# Mutations in a nanobody designed against ClpS

The target was the bacterial ATP-dependent Clp protease adapter protein ClpS.

Target sequence: MSAMNEQDPRHQEGVAVKERPETRKPPMYQVIMHNDDYTPMEFVVGVLQVVFNKSVPVAHEIMLSVHKGGRGMCGVFPHEVAVAKMNKVHKMARANQFPLRCSVEAT

Starting nanobody, numbered sequentially along the chain: QVQLVESGGALVQPGGSLRLSCAASGFSVSAFGMRWYRQAPGKEREWVAGMNSFVSKISYEDSVKGRFTISRDDARNTVYLQMNSLKPEDTAVYYCNVQLDDEYWGQGTQVTVSS

Backbone model:
């Protein structure tokens, strides 16, 4: 629920615009973790637990997908949340001197 | 809900021993670097010991080397600091620390070495 002020209705175009309401759900994005040869497996599991709230067994499965398959899907989120989680992974990895990377990809 | 809780601080006599514990929650102590710091009255907080599981590195500040030992118990998700041959200058509040995205600290445990 969220009522807002007249949020920013961009009616500031004196444009004769036909208004049609669009029913849509926010687009969802997946956060993908990528393999590298330097990030320890235990660190990957720890990141998945801290950033993505994965249980140990699930985090291990994702870590194995990254290690063996080159990629692992960490979760699906609205765009801003996916980017924030990707950035948190990067911040955590760099603070610990690892090159671990994630990307945000449309589903 | 990252949390670090130190315990085991006490009053001990010079030459005595004490083991501090840092119980961690919200992350695994085996996955991240864990550190001990201490702060004596009127002084700045100083690093004491660190354990970096990623590169199997354990290191100590010079004045505690040979007397203090950092260790961990992964099943209990706890880091320890074994302190032997304690001296009055070891008197301080001891803090556990981890670097995740941000740095997290416990509230500390008081160690006092005095006759």
């Amino acid at each position: 629920m969220s009522a807002m002020n007249e949020q920013d209705p961009r009616h500031q175009e004196g444009v004769a615009v036909k208004e049609r309401p669009e029913t849509r759900k926010p687009p969802m994005y997946q956060v993908i973790m990528h393999n590298d040869d330097y990030t320890p497996m235990e660190f990957v599991v720890g990141v998945l637990q801290v950033v993505f709230n994965k249980s140990v067994p699930v985090a291990h499965e994702i870590m194995l997908s990254v290690h063996k398959g080159g990629r692992g899907m960490c979760g699906v989120f609205p765009h801003e949340v996916a980017v924030a989680k990707m950035n948190k992974v990067h911040k955590m990895a760099r603070a610990n001197q690892f090159p671990l990377r994630c990307s945000v990809e449309a589903t | 809900q990252v949390q670090l809780v130190e315990s085991g601080g006490a009053l001990v006599q010079p030459g005595g021993s004490l083991r501090l514990s840092c119980a961690a929650s919200g992350f695994s102590v085996s996955a991240f670097g864990m550190r001990w710091y201490r702060q004596a009255p009127g002084k700045e907080r100083e690093w004491v010991a660190g354990m970096n599981s990623f590169v199997s590195k354990i290191s100590y500040e010079d004045s505690v080397k040979g007397r203090f030992t950092i260790s961990r118990d992964d099943a209990r998700n706890t880091v320890y600091l074994q302190m032997n041959s304690l001296k009055p200058e070891d008197t301080a509040v001891y803090y556990c620390n981890v670097q995740l995205d941000d740095e997290y600290w416990g509230q500390g445990t008081q160690v006092t070495v005095s006759s």

All structures and effects on binding were computed rather than measured.

## Round 1: S30A, F54L and L100V

With S30A, F54L and L100V, the binder's predicted hold on the target loosened sharply. In the parent, F54 in CDR2 lay against target P40, F43, N96 and F98, while binder S30 and L100 only grazed ClpS. The variant could not be placed reliably, so the contacts did not show which mutation was responsible. The starting design remained the parent.

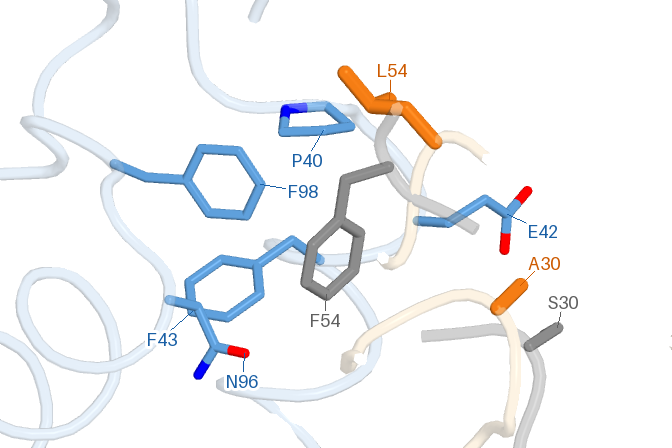
F54L and S30A near target P40, E42, F43 and F98, with old side chains gray, new ones orange and target residues blue. These views use one predicted model apiece and draw its polar contacts as dashes; the text follows the consensus of the predictions, so the two can differ.

## Round 2: F32G

All told, the F32G variant was predicted to bind far more weakly. Binder F32 in CDR1 had rested on a largely nonpolar patch of target F43, G46, V50 and M92. Glycine removed the entire side chain, probably leaving that patch uncovered, and no convincing binding geometry remained.

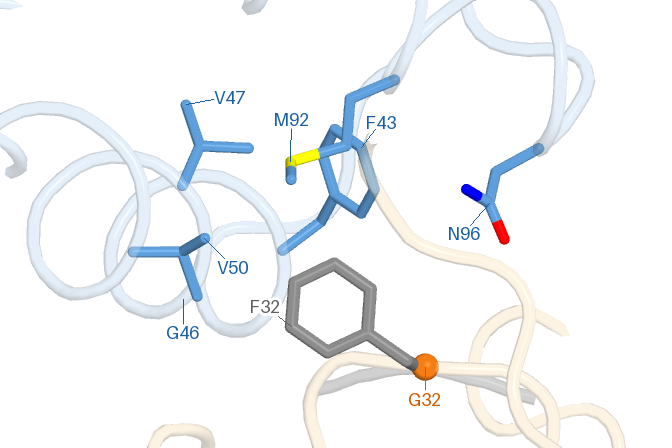
F32G superimposed on the parent's pose, with target F43, G46, V50 and M92.

## Round 3: S30K, F32Y and L100I

The S30K, F32Y and L100I variant was expected to lose much of the parent's affinity. Tyrosine added a hydroxyl to the ring facing the target's nonpolar patch, lysine brought a charge near target E42, and isoleucine reshaped a side chain near target M92. The resulting complex was too uncertain to separate these effects.

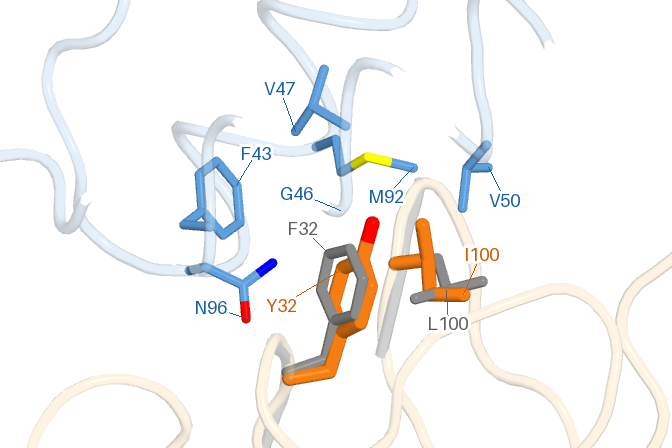
F32Y and L100I overlaid on the parent's pose, with target F43, V50, M92 and N96.

## Round 4: F27L, F54Y and Q99W

With F27L, F54Y and Q99W, the modelled hold became much looser. Binder F27 had skimmed target V50, F54 had covered the area around target P40, and Q99 had leaned on target A95. The added hydroxyl or the bulky tryptophan may have fitted poorly, but no dependable structure was available to check either idea.

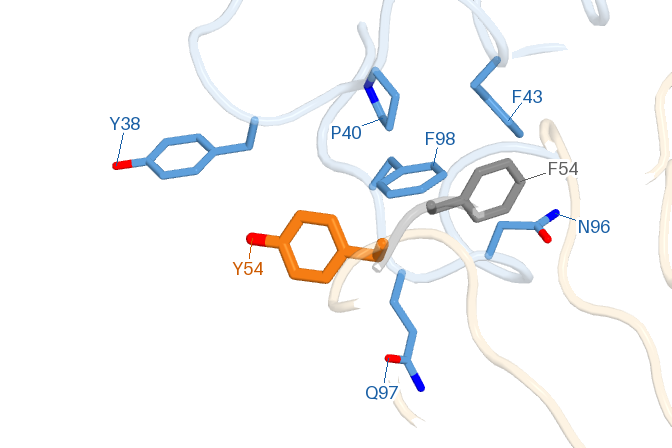
F54Y beside target Y38, P40, F43 and F98.

## Round 5: F32Y

Overall, the F32Y variant was computed to bind far more weakly, and its position on ClpS became uncertain. A single hydroxyl was thus enough to disrupt the modelled interface. Target F43, G46, V50 and M92 probably offered it too little room, or no hydrogen bond to repay the cost of leaving water.

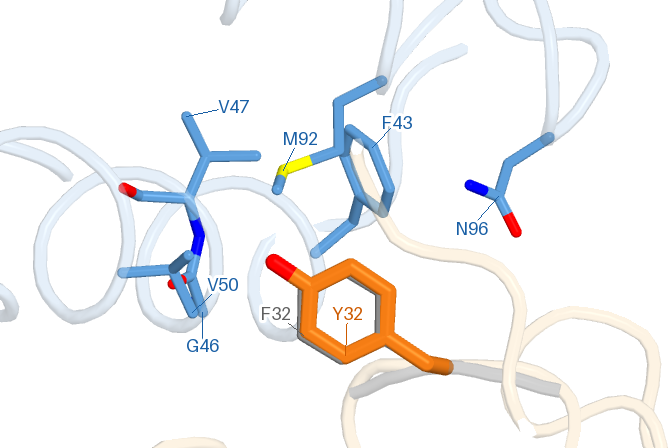
F32Y superimposed on the parent's pose, among target F43, G46, V47, V50 and M92.

## Round 6: D101N

The D101N variant was predicted to suffer a large loss of affinity. Binder D101 in CDR3 had lain against target K88 and K91, forming a salt bridge with K88. Asparagine is similar in size but neutral, which suggested that the negative charge mattered beside these lysines, although the new contacts could not be resolved.

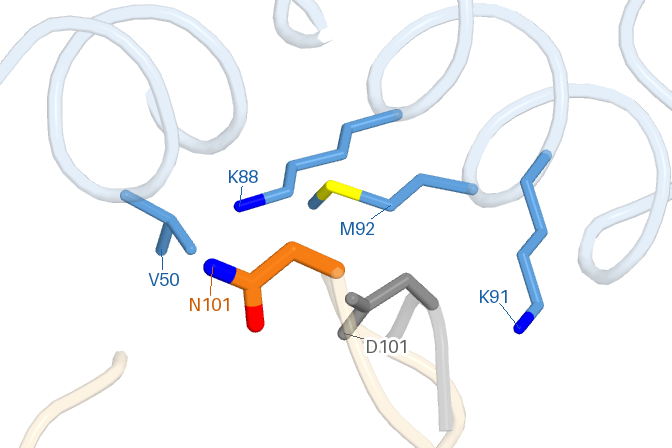
D101N beside target K88, K91 and M92.

## Round 7: F54P

With F54P, the predicted hold tightened greatly. Proline kept the contact with target P40 but gave up the phenylalanine's packing against target F43, N96 and F98, so the contacts at this position did not explain the gain. A compact residue that restricts the backbone may have let CDR2 settle more favorably. This variant became the parent.

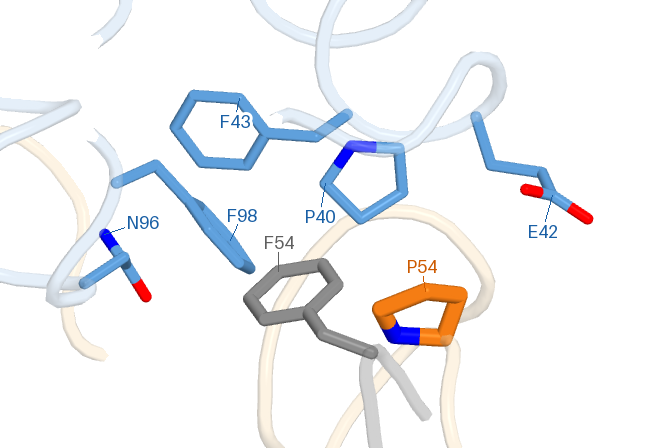
F54P near target P40, F43, N96 and F98.

## Round 8: Q99V

On balance, the Q99V variant was predicted to bind about as well as the parent. Both residues touched target A95 and made a backbone hydrogen bond to target N96, suggesting that the glutamine amide was dispensable. Binder L100 gained a backbone hydrogen bond to N96, while binder D101 lost its packing against target K88 and M92. The parent was retained.

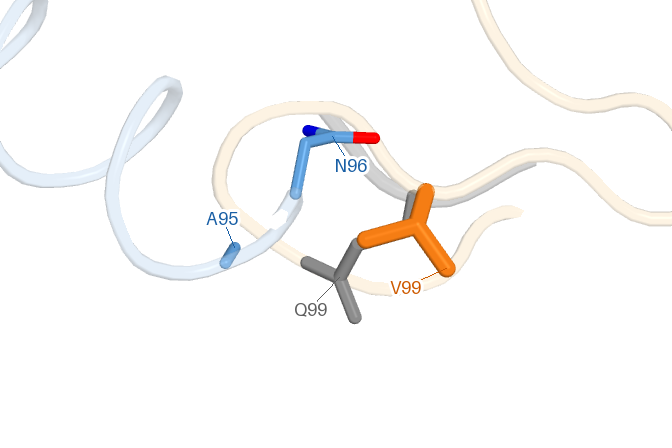
Q99V beside target A95 and N96.

## Round 9: F27Y, F32H and G33N

The F27Y, F32H and G33N variant was expected to lose a great deal of affinity. Binder F27 and G33 had only brushed target V50 and N96, respectively, whereas F32 had covered the nonpolar patch. A polar histidine plausibly suited that patch poorly, but the mutations were not separated and no reliable complex emerged.

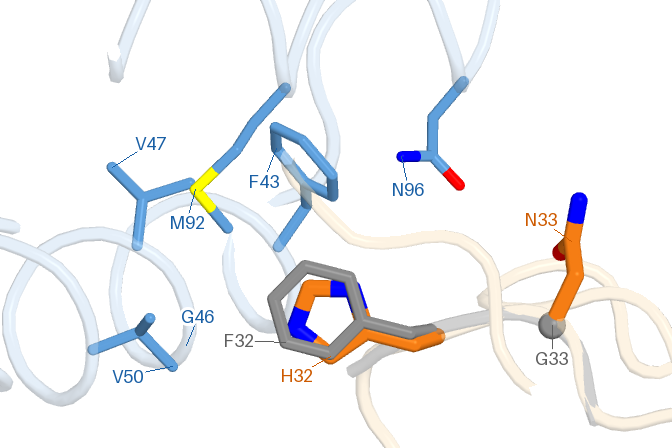
F32H and G33N overlaid on the parent's pose, with target F43, V50, M92 and N96.

## Round 10: S28D and F32Y

With S28D and F32Y, the computed hold weakened severely, leaving the binder's placement unclear. Aspartate replaced a serine that had hydrogen-bonded to target Q49, and tyrosine again added a hydroxyl at the nonpolar patch. Given round 5, F32Y could have accounted for the loss, though S28D may have contributed.

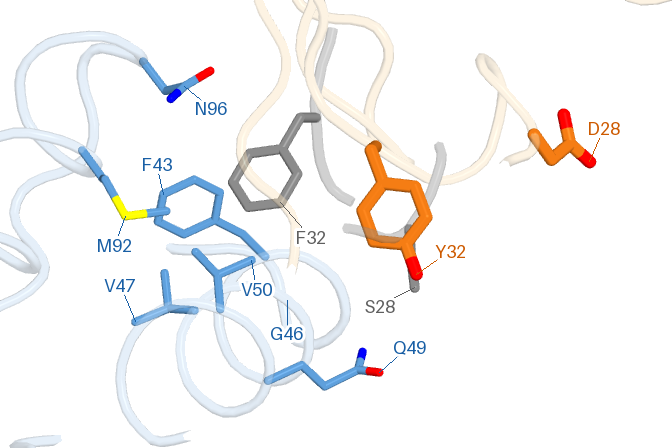
F32Y and S28D near target F43, Q49, V50 and M92.

## Round 11: G33L and Q99V

Taken together, G33L and Q99V gave weaker predicted binding. Binder L33 gained a backbone hydrogen bond to target N96, V99 preserved the glutamine's contacts, and binder V55 came to rest on target F98. However, binder D101 lost its packing against target K91 and M92, and binder D102 lost its salt bridge with K91. The new contacts may have come at the expense of CDR3.

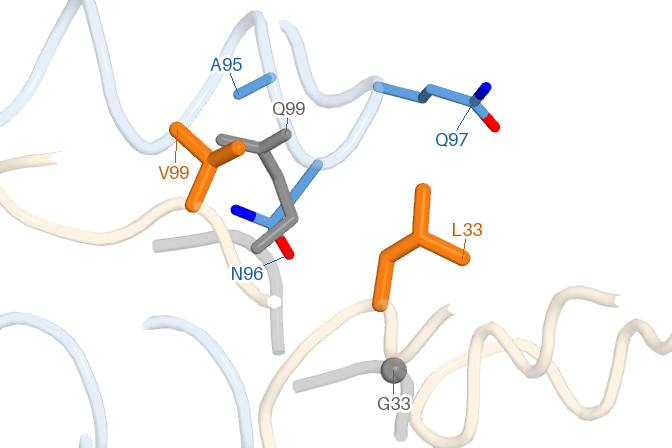
Q99V and G33L beside target A95, N96 and Q97.

## Round 12: A31L, G33D and D102E

The A31L, G33D and D102E variant showed a steep fall in predicted affinity. Leucine may have crowded target E42, F43 and G46, which binder A31 had lightly touched. G33D added a charge near target N96, and D102E lengthened the side chain paired with target K91. Without a trustworthy structure, the cause remained open.

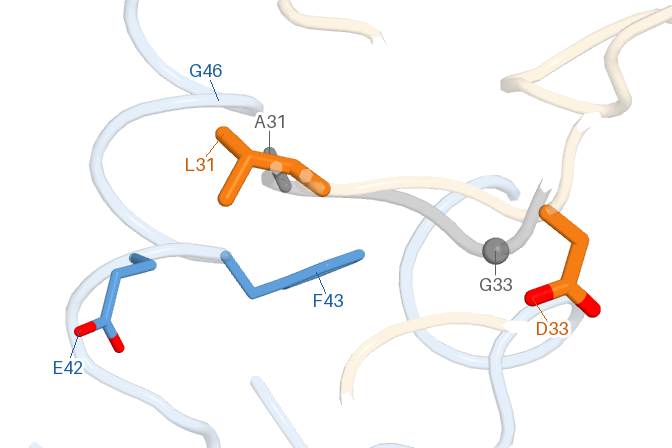
A31L and G33D with target E42, F43 and G46.

## Round 13: F32T and D101M

With F32T and D101M, the modelled hold slackened greatly, and no clear binding mode was found. Threonine removed the ring from the target's nonpolar patch, while methionine removed the charge paired with target K88. Both positions had been sensitive to single mutations, so either change could have been damaging.

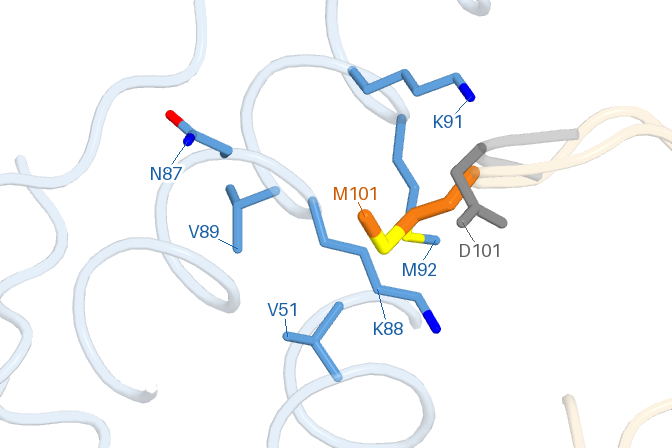
D101M superimposed on the parent's pose, near target K88, K91 and M92.

## Round 14: F27I, S28D and S30R

Altogether, the F27I, S28D and S30R variant was predicted to bind more weakly. Binder D28 did not keep the serine's hydrogen bond to target Q49, a possible cause of the decline. Binder I27 and R30 stayed in marginal contact with target V50 and E42, respectively, and the arginine formed no salt bridge despite the opposite charge nearby.

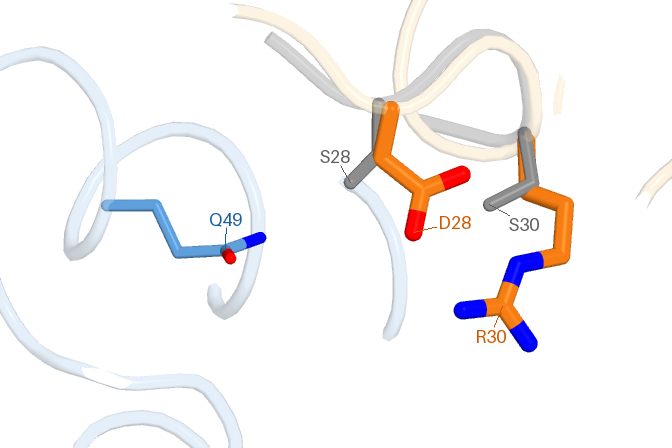
S28D and S30R with target Q49.

## Round 15: G33L, V55G and Q99V

The G33L, V55G and Q99V variant was expected to gain affinity, and it became the parent. Binder L33 added a backbone hydrogen bond to target N96, and V99 kept the contacts with target A95 and N96.

Only V55G distinguished this variant from that of round 11, so it made the difference in this combination, although neither the parent's V55 nor G55 contacted ClpS consistently. The CDR3 contacts lost in round 11 survived here. Removing the valine side chain, or making CDR2 more flexible, may have let the binder accommodate the other mutations without shifting.

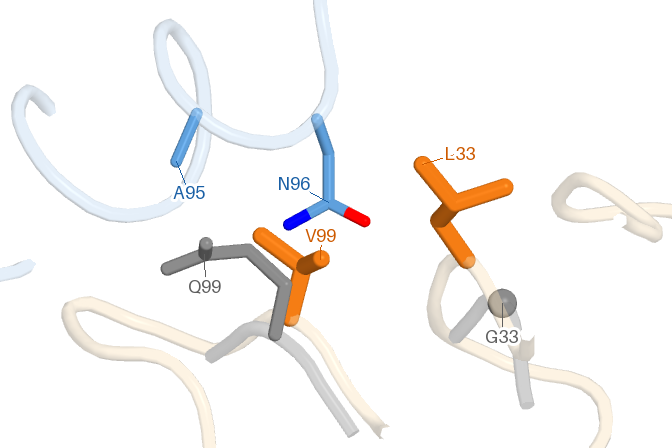
Q99V and G33L next to target A95 and N96.

## Round 16: P54Y

With P54Y, the predicted hold loosened drastically. Tyrosine still lay against target P40, as proline had, so the contacts did not explain the loss. As in round 7, the result was consistent with a preference for a compact, constrained residue over an aromatic ring. Proline was kept.

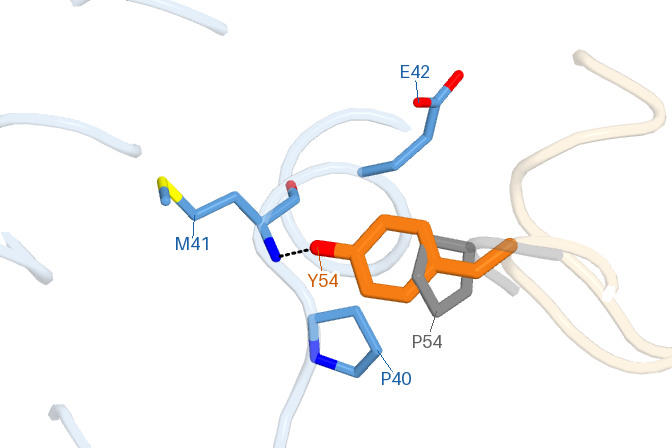
P54Y beside target P40, M41 and E42.

## Round 17: S28L and L100M

All told, the S28L and L100M variant was predicted to bind more strongly, and both mutations were kept. Binder L100 had rested on target M92, whereas the longer, flexible methionine also reached target V50. Binder S28 only grazed target Q49 in this parent, and L28 made light contact with target Q49 and V56. Fuller coverage of the nonpolar patch was a plausible explanation, but neither mutation was tested alone.

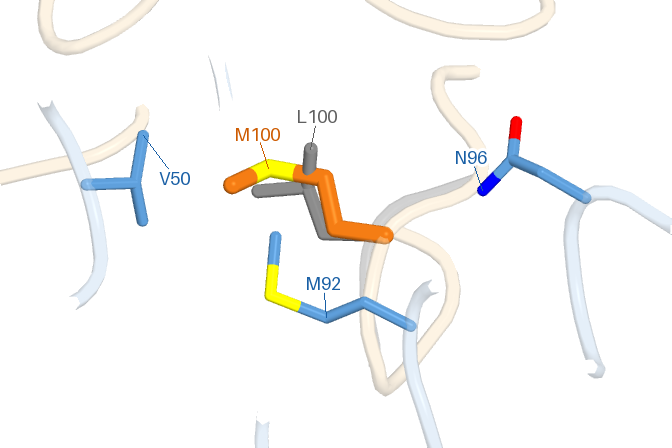
L100M near target V50, M92 and N96.

## The resulting design

The best design came from round 17 and was predicted to bind far more strongly than the starting nanobody. It carried S28L, G33L, F54P, V55G, Q99V and L100M.

Final sequence: QVQLVESGGALVQPGGSLRLSCAASGFLVSAFLMRWYRQAPGKEREWVAGMNSPGSKISYEDSVKGRFTISRDDARNTVYLQMNSLKPEDTAVYYCNVVMDDEYWGQGTQVTVSS

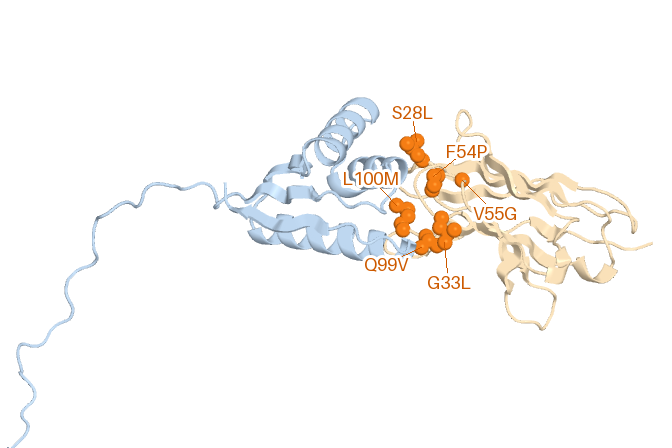
The whole final complex, with the target pale blue, the binder pale orange and side chains that differ from the start as orange spheres.

## What the predictions favored

The predictions favored nonpolar coverage of the helical surface formed by target F43, G46, V50 and M92. Phenylalanine at binder position 32 supplied this, joined in the best design by methionine at 100. Beside that patch, acidic residues suited the target lysines: binder D101 lay against target K88, K91 and M92, although its earlier salt bridge was absent from the final model, and binder D102 paired with K91.

Proline was preferred at binder position 54, against target P40. Binder positions 33 and 99 engaged target N96 through backbone hydrogen bonds, with either glutamine or valine at 99 resting on target A95. The L33 and V99 pair was favorable only when accompanied by glycine at 55.

The predictions argued against removing or hydroxylating the ring of binder F32, neutralizing D101, or returning an aromatic residue to position 54. Variants that added charges at binder positions 28, 30 or 33 also fared poorly, although those mutations were only tested alongside others.